Side-chain replacements in a nanobody directed at a YabP/YqfC family sporulation protein

Target, a YabP/YqfC family sporulation protein from Bacillota: MPRDVALGESIITLTGKREMMVENYKGIVEYDENKLKIKTKHGFVELEGNKFLITYLTDDEIKVTGHIQHIKLENLI

Starting binder, a nanobody (VHH): QVQLVESGGGLVQAGGSLKVSCAASGRPLRFYDVAWFRQAPGKEREFVSGIDVIGSTEYADSVKGRFTISRDNTKNTVSLQMDSLKPEDTAVYYCAARRPSYLSLARPEDYDYWGQGTQVTVSS

Computed backbone of the complex, before any changes:
């Protein structure tokens, strides 16, 4: 059983280079064709690439499609 | 930064139709939730309709069934088709944009970018 959700961690699921799902996110910081930056409890998830499109957005989950070239995981504190 | 300009306002008789449009410069509107608010003289600004980045829409009860919000990402516009207009629809109509959010589109405090407004006047 995943303990990361119970402790407030985000779950990031990549499907190839074309899709990312983030569970337990806190907000969207940046969103354009080439960049998606998502705030998490402990930091940020940042995608760089092209053709980004948010396809699903709830209070807990965000799904984005596109051409993912780089993913950066930044943990603050 | 995104800059918003409304157009399409004017004078129309009750029962008529009017389409107002919100055009953006700077950044494409497809990356924003967009909403229309209106304000009549002496009244507070009120939510009319909104459309989020995935195409979901929300309408104030007073306009449901009469107004239709739509997004055209090719033209970089969001439009509000207003049918069966009533004198109480008379107001300045503002478009507004915010970063994507799951929260209700109806909260004016969530919007960082606002147009200058376009006057809609419905005569009896």
């Amino acid at each position: 059983m995943p303990r990361d959700v119970a402790l407030g961690e985000s779950i990031i699921t990549l499907t190839g280079k074309r899709e990312m799902m983030v569970e337990n996110y806190k907000g969207i910081v940046e969103y354009d064709e080439n960049k998606l930056k998502i705030k998490t409890k402990h930091g940020f998830v940042e995608l760089e690439g092209n053709k980004f499109l948010i396809t699903y957005l709830t209070d807990d989950e965000i799904k984005v499609t596109g051409h993912i070239q780089h993913i950066k995981l930044e943990n603050l504190i | 930064q995104v800059q918003l300009v409304e157009s399409g306002g004017g004078l129309v008789q009750a029962g008529g139709s009017l389409k107002v449009s919100c055009a953006a410069s700077g950044r494409p509107l497809r990356f924003y939730d967009v909403a229309w608010f209106r304000q009549a003289p002496g009244k507070e600004r009120e939510f009319v309709s909104g459309i989020d980045v995935i195409g979901s829409t929300e309408y104030a009860d007073s306009v449901k069934g009469r107004f239709t919000i739509s997004r055209d990402n090719t033209k970089n516009t969001v439009s509000l088709q207003m049918d069966s207009l009533k004198p109480e629809d008379t107001a300045v109509y503002y478009c507004a944009a915010r970063r994507p959010s799951y929260l209700s589109l109806a909260r004016p405090e969530d919007y960082d970018y606002w147009g200058q407004g376009t006057q809609v006047t419905v005569s009896s």

The site on the target combines hydrophobic and aromatic strand residues, including Ile28, Val29, Tyr31, Ile54, Tyr56 and Leu57, with the acidic Asp32, Glu33 and Asp59. Every structure and binding outcome described here is computed, and none comes from measurement. Residues are numbered sequentially along each chain, without an antibody numbering scheme.

In CDR1 of the starting binder, Arg27 forms a salt bridge with target Asp32 and a hydrogen bond to the backbone of target Tyr31, Arg30 pairs with target Glu33, and Phe31 lies across target Tyr31, Asp32 and Glu33. In CDR2, Val53 rests against target Tyr31, and Ile54 against target Ile54 and Thr55. In CDR3, Arg99 hydrogen-bonds to the backbone of target Val29, Pro100 sits against target Ile28, Tyr31 and Ile54, and Tyr102 covers target Thr58 and Asp59. Each step makes one replacement in the parent, the best binder so far, and is compared with that parent.

1. Predicted annotation for F31Q: affinity-reducing. The parent's Phe31, in CDR1, spreads its ring over target Tyr31, Asp32 and Glu33. The glutamine variant cannot be placed on the target with confidence, so its contacts are unknown. Loss of the flat aromatic surface is a plausible cause, and the starting design remains the parent.

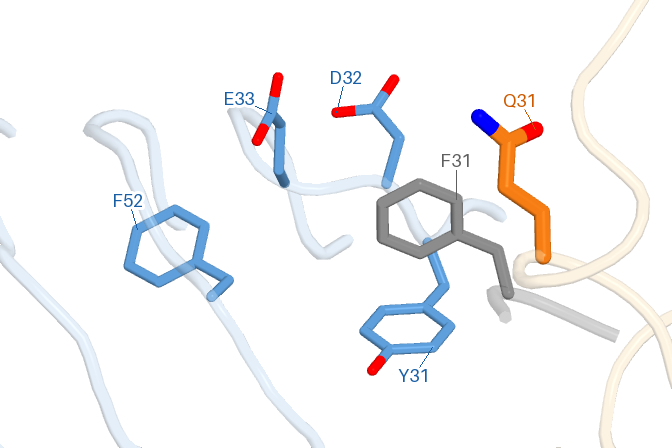
F31Q, with the old side chain in gray, the new one in orange, and target Tyr31, Asp32, Glu33 and Phe52 in blue. Here and below, any dashes link polar atoms that lie close in one sampled model; the discussion ignores those that don't recur across predictions.

2. The predicted effect of R99V is that binding gets stronger. In CDR3, the arginine's hydrogen bond to the backbone of target Val29 gives way to valine contact with target Ile28. Elsewhere, binder Arg27 leaves target Tyr31 and Asp32 for a salt bridge with target Glu30, binder Ile54 gains contact with target Tyr56, and binder Val53 loses its packing against target Tyr31. A compact nonpolar residue may suit this hydrophobic stretch better than a long charged one, although the accompanying shifts could also contribute. R99V is carried forward.

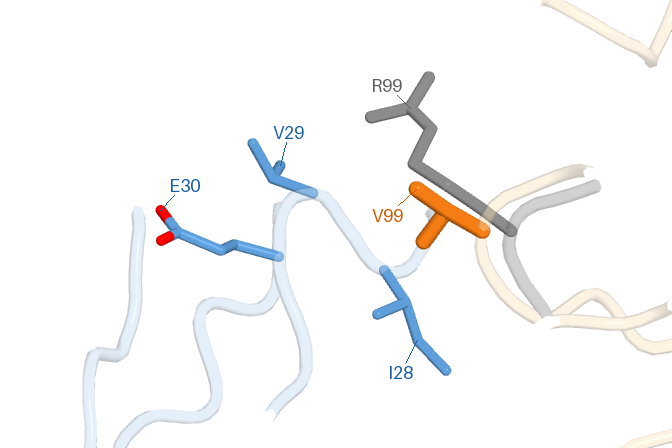
R99V beside target Ile28, Val29 and Glu30.

3. With I54K, the binder is expected to bind less tightly. The parent's CDR2 isoleucine rests on target Tyr56, whereas lysine only grazes target Ile54, Thr55 and Tyr56. Binder Pro100 gains contact with target Ile54, but this apparently does not make up for exchanging nonpolar packing for a charge with no partner. The parent is unchanged.

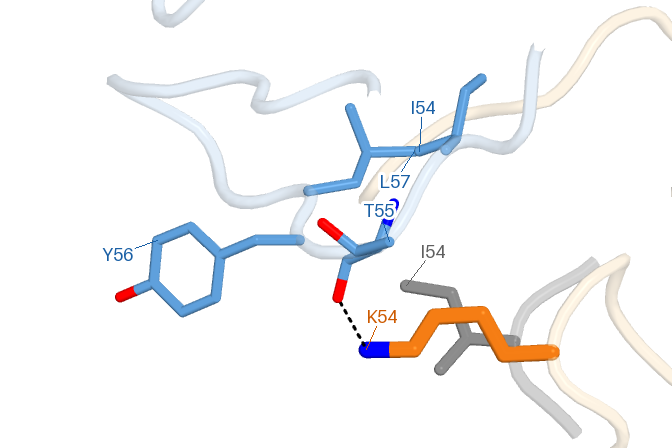
I54K with target Ile54, Thr55, Tyr56 and Leu57.

4. Computed annotation for I54A: strongly affinity-reducing. Alanine still meets target Tyr56 and also touches target Thr55. Binder Arg27 and Arg30 gain hydrogen bonds to the backbones of target Tyr31 and Phe52, respectively, and binder Val53 returns to target Tyr31, while the salbridge from binder Arg27 to target Glu30 is lost. These contacts alone do not explain so large a drop; a methyl group probably buries too little nonpolar surface here. The replacement is discarded.

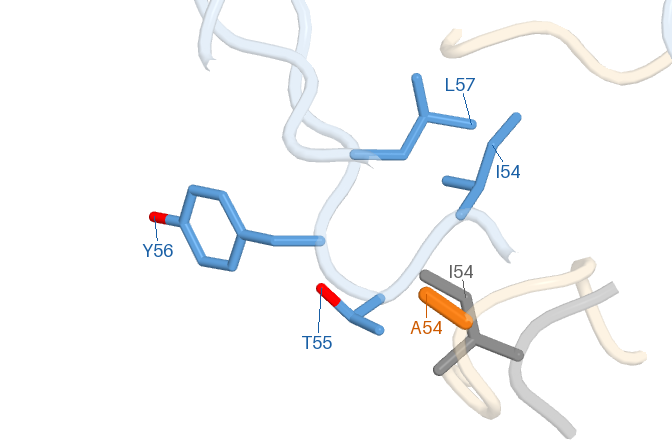
I54A next to target Ile54, Thr55, Tyr56 and Leu57.

5. The modelled effect of P28N is that binding gets stronger. Neither proline nor asparagine at this CDR1 position has a persistent contact with the target. The neighbouring binder Arg27, however, moves its salt bridge from target Glu30 back to target Asp32. Removing the proline's backbone constraint may let the loop settle more favorably, an indirect effect that the contacts cannot establish. P28N joins R99V in the parent.

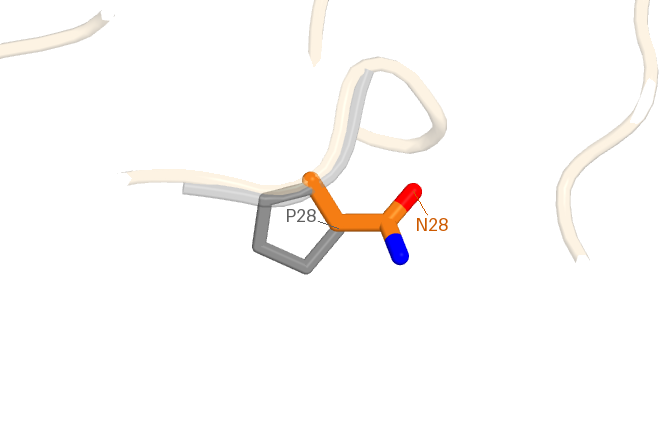
P28N, with no target residue near enough to be drawn.

6. With F31V, the binder is expected to bind less tightly. Valine keeps the phenylalanine's contacts with target Tyr31 and Asp32 but falls short of target Glu33. Binder Arg30 gains a hydrogen bond to the backbone of target Phe52, without offsetting the change. A small branched side chain seems a poor substitute for the ring, and the parent keeps Phe31.

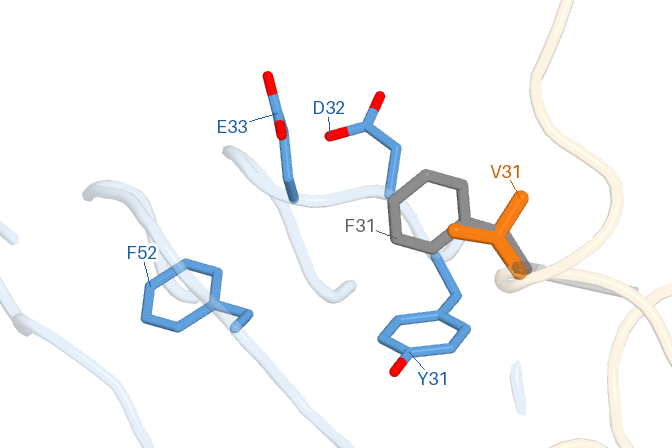
F31V with target Tyr31, Asp32, Glu33 and Phe52.

7. Predicted annotation for I54L: affinity-enhancing. The CDR2 isoleucine lies against target Tyr56, while leucine lies against target Thr55, and no other contact changes. The two side chains have the same size and similar hydrophobicity, so the gain probably reflects shape: branching farther from the backbone may fit this strand better. I54L is carried forward with P28N and R99V.

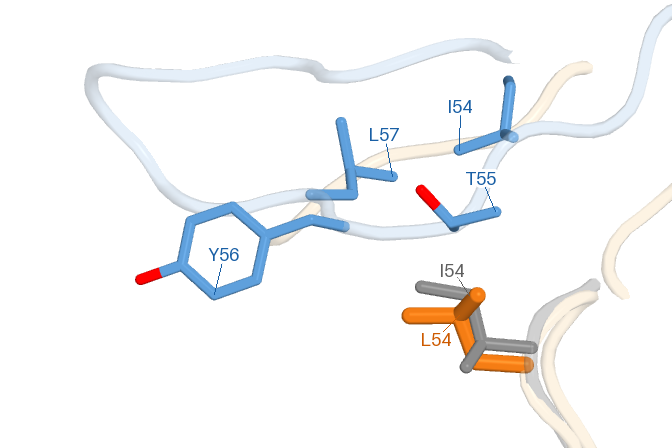
I54L beside target Ile54, Thr55, Tyr56 and Leu57.

8. The computed effect of S101A is that binding gets neither stronger nor weaker. Serine and alanine at this CDR3 position both make only glancing contact with target Leu57. The hydroxyl group therefore appears to contribute little to the interface. The parent retains Ser101.

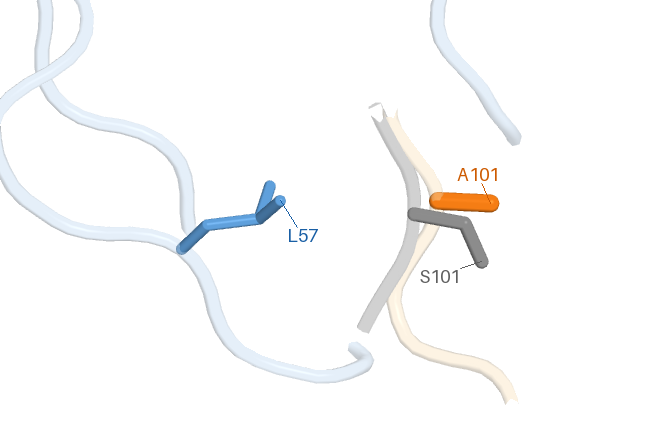
S101A near target Leu57.

9. With V53Y, the binder is expected to bind less tightly. The parent's Val53, in CDR2, only brushes target Tyr31. Tyrosine presses against target Tyr31 and Ile54 and hydrogen-bonds to the backbone of the latter, but the adjacent binder Leu54 loses its contact with target Thr55. The larger ring may make its own contacts at the expense of a more useful one next door. Valine stays.

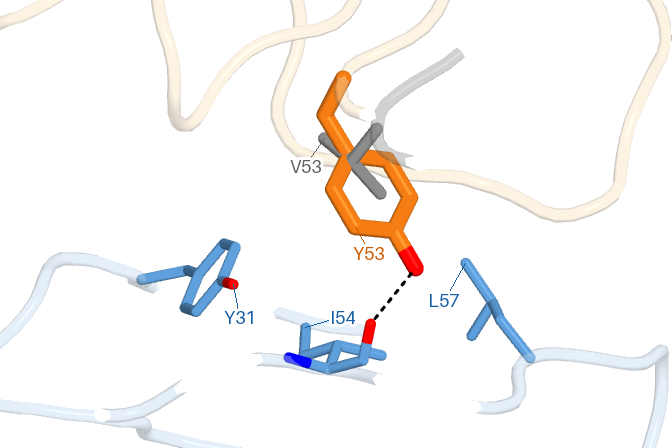
V53Y with target Tyr31, Ile54 and Leu57.

10. Modelled annotation for F31A: strongly affinity-reducing. Alanine reaches only target Tyr31, giving up the phenylalanine's contacts with target Asp32 and Glu33. Nothing is gained elsewhere, and the size of the drop suggests that the ring supplies an important part of the CDR1 interface. The replacement is not kept.

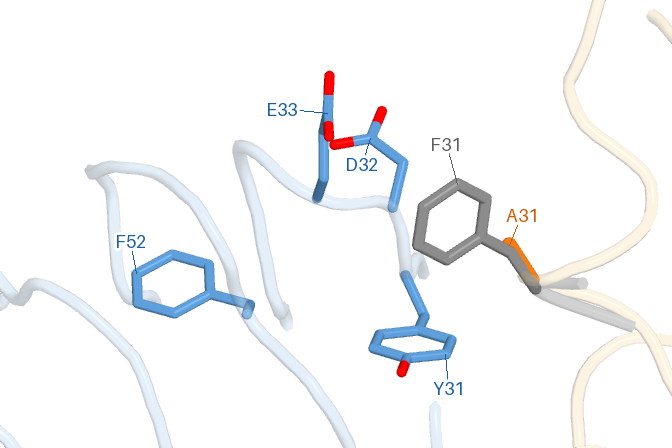
F31A next to target Tyr31, Asp32, Glu33 and Phe52.

11. The predicted effect of F31Y is that binding gets neither stronger nor weaker. Like phenylalanine, the new tyrosine spans target Tyr31, Asp32 and Glu33. This is consistent with the shared aromatic ring doing the work, and with the added hydroxyl being tolerated without benefit. Phe31 remains in the parent.

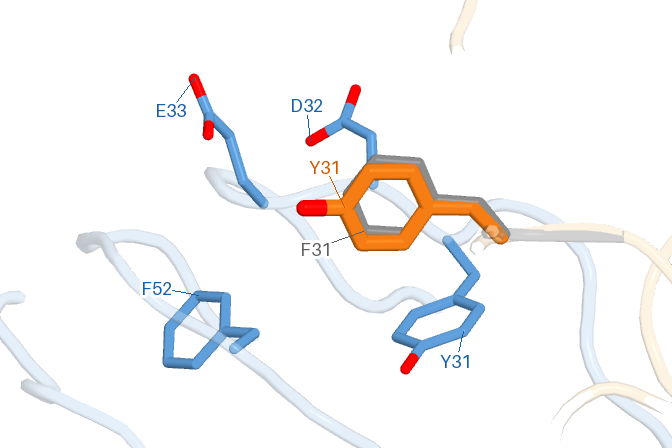
F31Y beside target Tyr31, Asp32, Glu33 and Phe52.

12. With Y102R, the binder is expected to bind less tightly. Arginine preserves the CDR3 tyrosine's contacts with target loop residues Thr58 and Asp59 and adds a hydrogen bond to the backbone of that aspartate, though no salt bridge. The contacts do not account for the decline. One possibility is that ordering and partly desolvating a flexible charged chain costs more than the hydrogen bond returns. The parent keeps Tyr102.

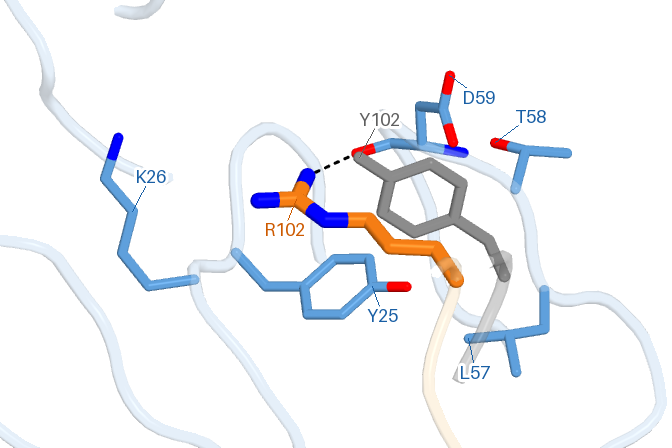
Y102R with target Tyr25, Lys26, Leu57, Thr58 and Asp59.

13. Computed annotation for L54R: strongly affinity-reducing. Where leucine packs against target Thr55, arginine hydrogen-bonds to that residue's backbone and lies along target Tyr56. Together with the lysine result in step 3, this suggests that a long, positively charged side chain suits this largely nonpolar strand poorly, even when it finds a polar partner. Binder Leu54 is retained.

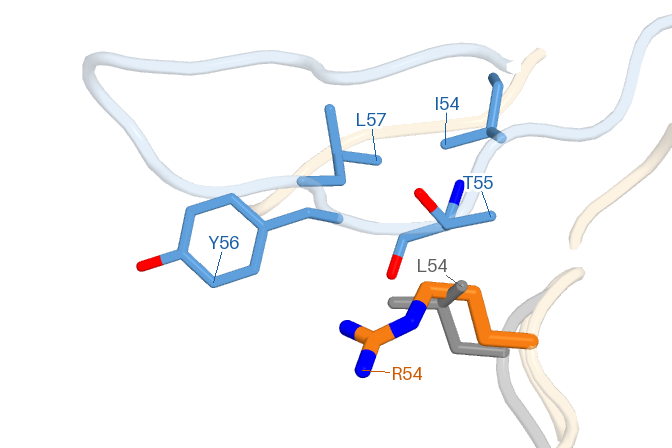
L54R near target Ile54, Thr55, Tyr56 and Leu57.

14. The modelled effect of F31L is that binding gets much weaker. Leucine touches target Tyr31, Asp32 and Glu33 just as phenylalanine does, so the contacts offer no explanation. Size alone does not either, since the smaller valine incurred a milder penalty against its own parent. Of the replacements at this position, only tyrosine matches phenylalanine, which points to a preference for a flat aromatic ring. The parent is unchanged.

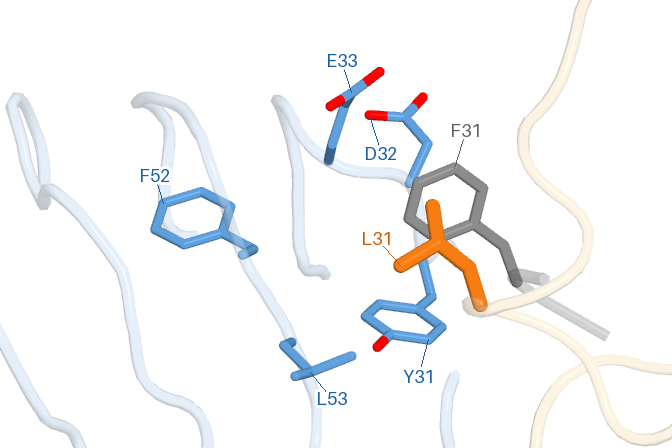
F31L with target Tyr31, Asp32, Glu33, Phe52 and Leu53.

15. With L54P, the binder is expected to bind far less tightly. Leucine's packing against target Thr55 dwindles to marginal proline contact with target Ile54 and Thr55, although binder Val53 gains contact with target Tyr31. Proline, like alanine, probably lacks the reach this position needs, and its constrained backbone may also distort CDR2. The replacement is discarded.

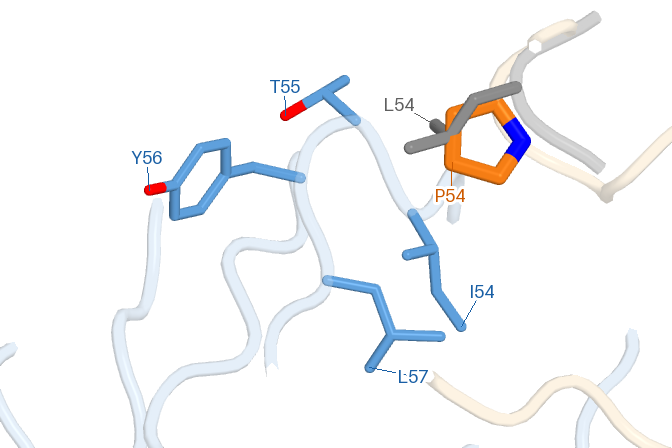
L54P beside target Ile54, Thr55, Tyr56 and Leu57.

16. Predicted annotation for V99I: affinity-neutral. In the current parent, Val99 only skims target Ile28 and Val29, whereas isoleucine makes fuller contact with target Ile28. Since that brings no clear gain, the benefit in step 2 may owe more to removing arginine than to close packing at this position. The parent keeps Val99.

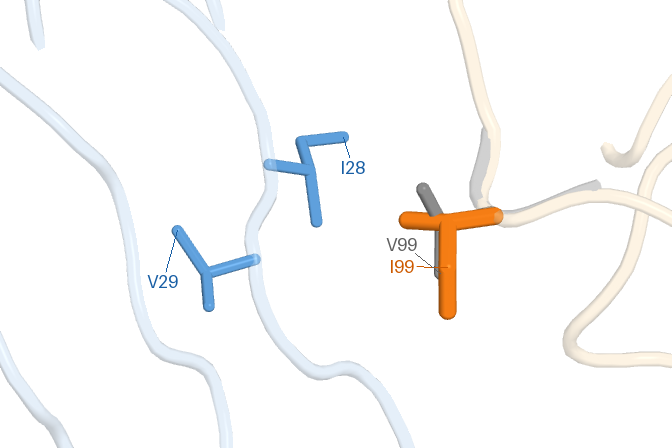
V99I next to target Ile28 and Val29.

17. The computed effect of P100M is that binding gets much weaker. The parent's Pro100, in CDR3, sits against target Ile28 and Tyr31. Methionine keeps those contacts and extends to target Ile54 and Leu57, and binder Tyr102 also reaches target Leu57, but binder Leu54 comes away from target Thr55. The proline may hold CDR3 in a suitable shape, and the longer side chain may also crowd CDR2. Proline is retained.

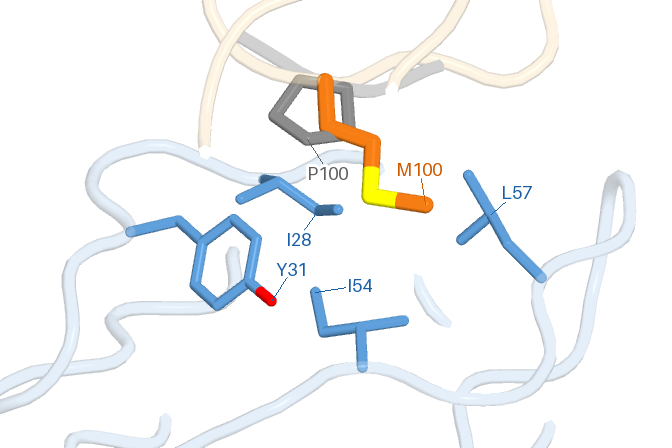
P100M with target Ile28, Tyr31, Ile54 and Leu57.

18. With P100K, the binder is expected to bind far less tightly. No reliable arrangement of the complex emerges, so the lysine has no contacts to compare with those of proline at target Ile28 and Tyr31. As with methionine, losing the compact, rigid ring is a plausible cause, and a charge beside this hydrophobic patch may add to the cost. The parent stands.

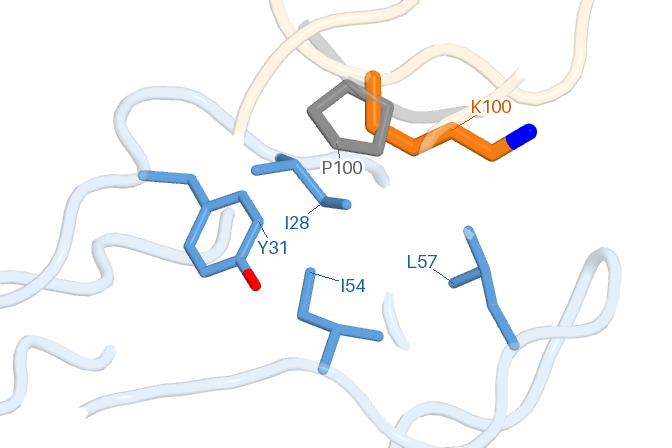
P100K near target Ile28, Tyr31, Ile54 and Leu57.

The best design overall carries P28N/I54L/R99V: QVQLVESGGGLVQAGGSLKVSCAASGRNLRFYDVAWFRQAPGKEREFVSGIDVLGSTEYADSVKGRFTISRDNTKNTVSLQMDSLKPEDTAVYYCAARVPSYLSLARPEDYDYWGQGTQVTVSS

It is predicted to bind far better than the starting design, and its interface is modelled with moderate confidence.

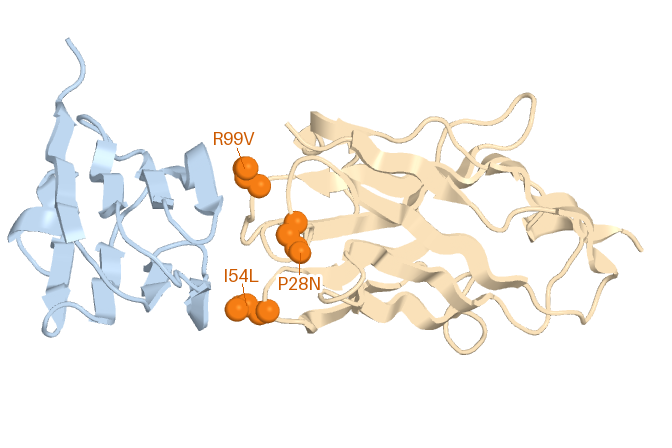
The whole final complex, with the target in pale blue, the binder in pale orange, and the side chains that differ from the start as orange spheres.

Against this target, the predictions favor a binder that combines well-fitted aromatic and aliphatic side chains with salt bridges from CDR1. Binder position 31 calls for phenylalanine or tyrosine over target Tyr31, Asp32 and Glu33. Binder position 54 calls for a large, uncharged aliphatic residue, with leucine against target Thr55 the best of those tried. In CDR3, the favored residues are Pro100 against target Ile28 and Tyr31, and Tyr102 against target Thr58 and Asp59. Binder Arg27 and Arg30 pair with target Asp32 and Glu33, although neither arginine is tested by replacement. Around these contacts, the binder does better with asparagine than proline at 28, and accepts valine or isoleucine at 99 and serine or alanine at 101.

The predictions disfavor a binder with a non-aromatic residue at 31, tyrosine at 53, a short or positively charged residue at 54, arginine at 99 or 102, or a long flexible chain at 100. Added contacts are an unreliable guide here: V53Y, Y102R and P100M each make new ones, and each is predicted to weaken binding.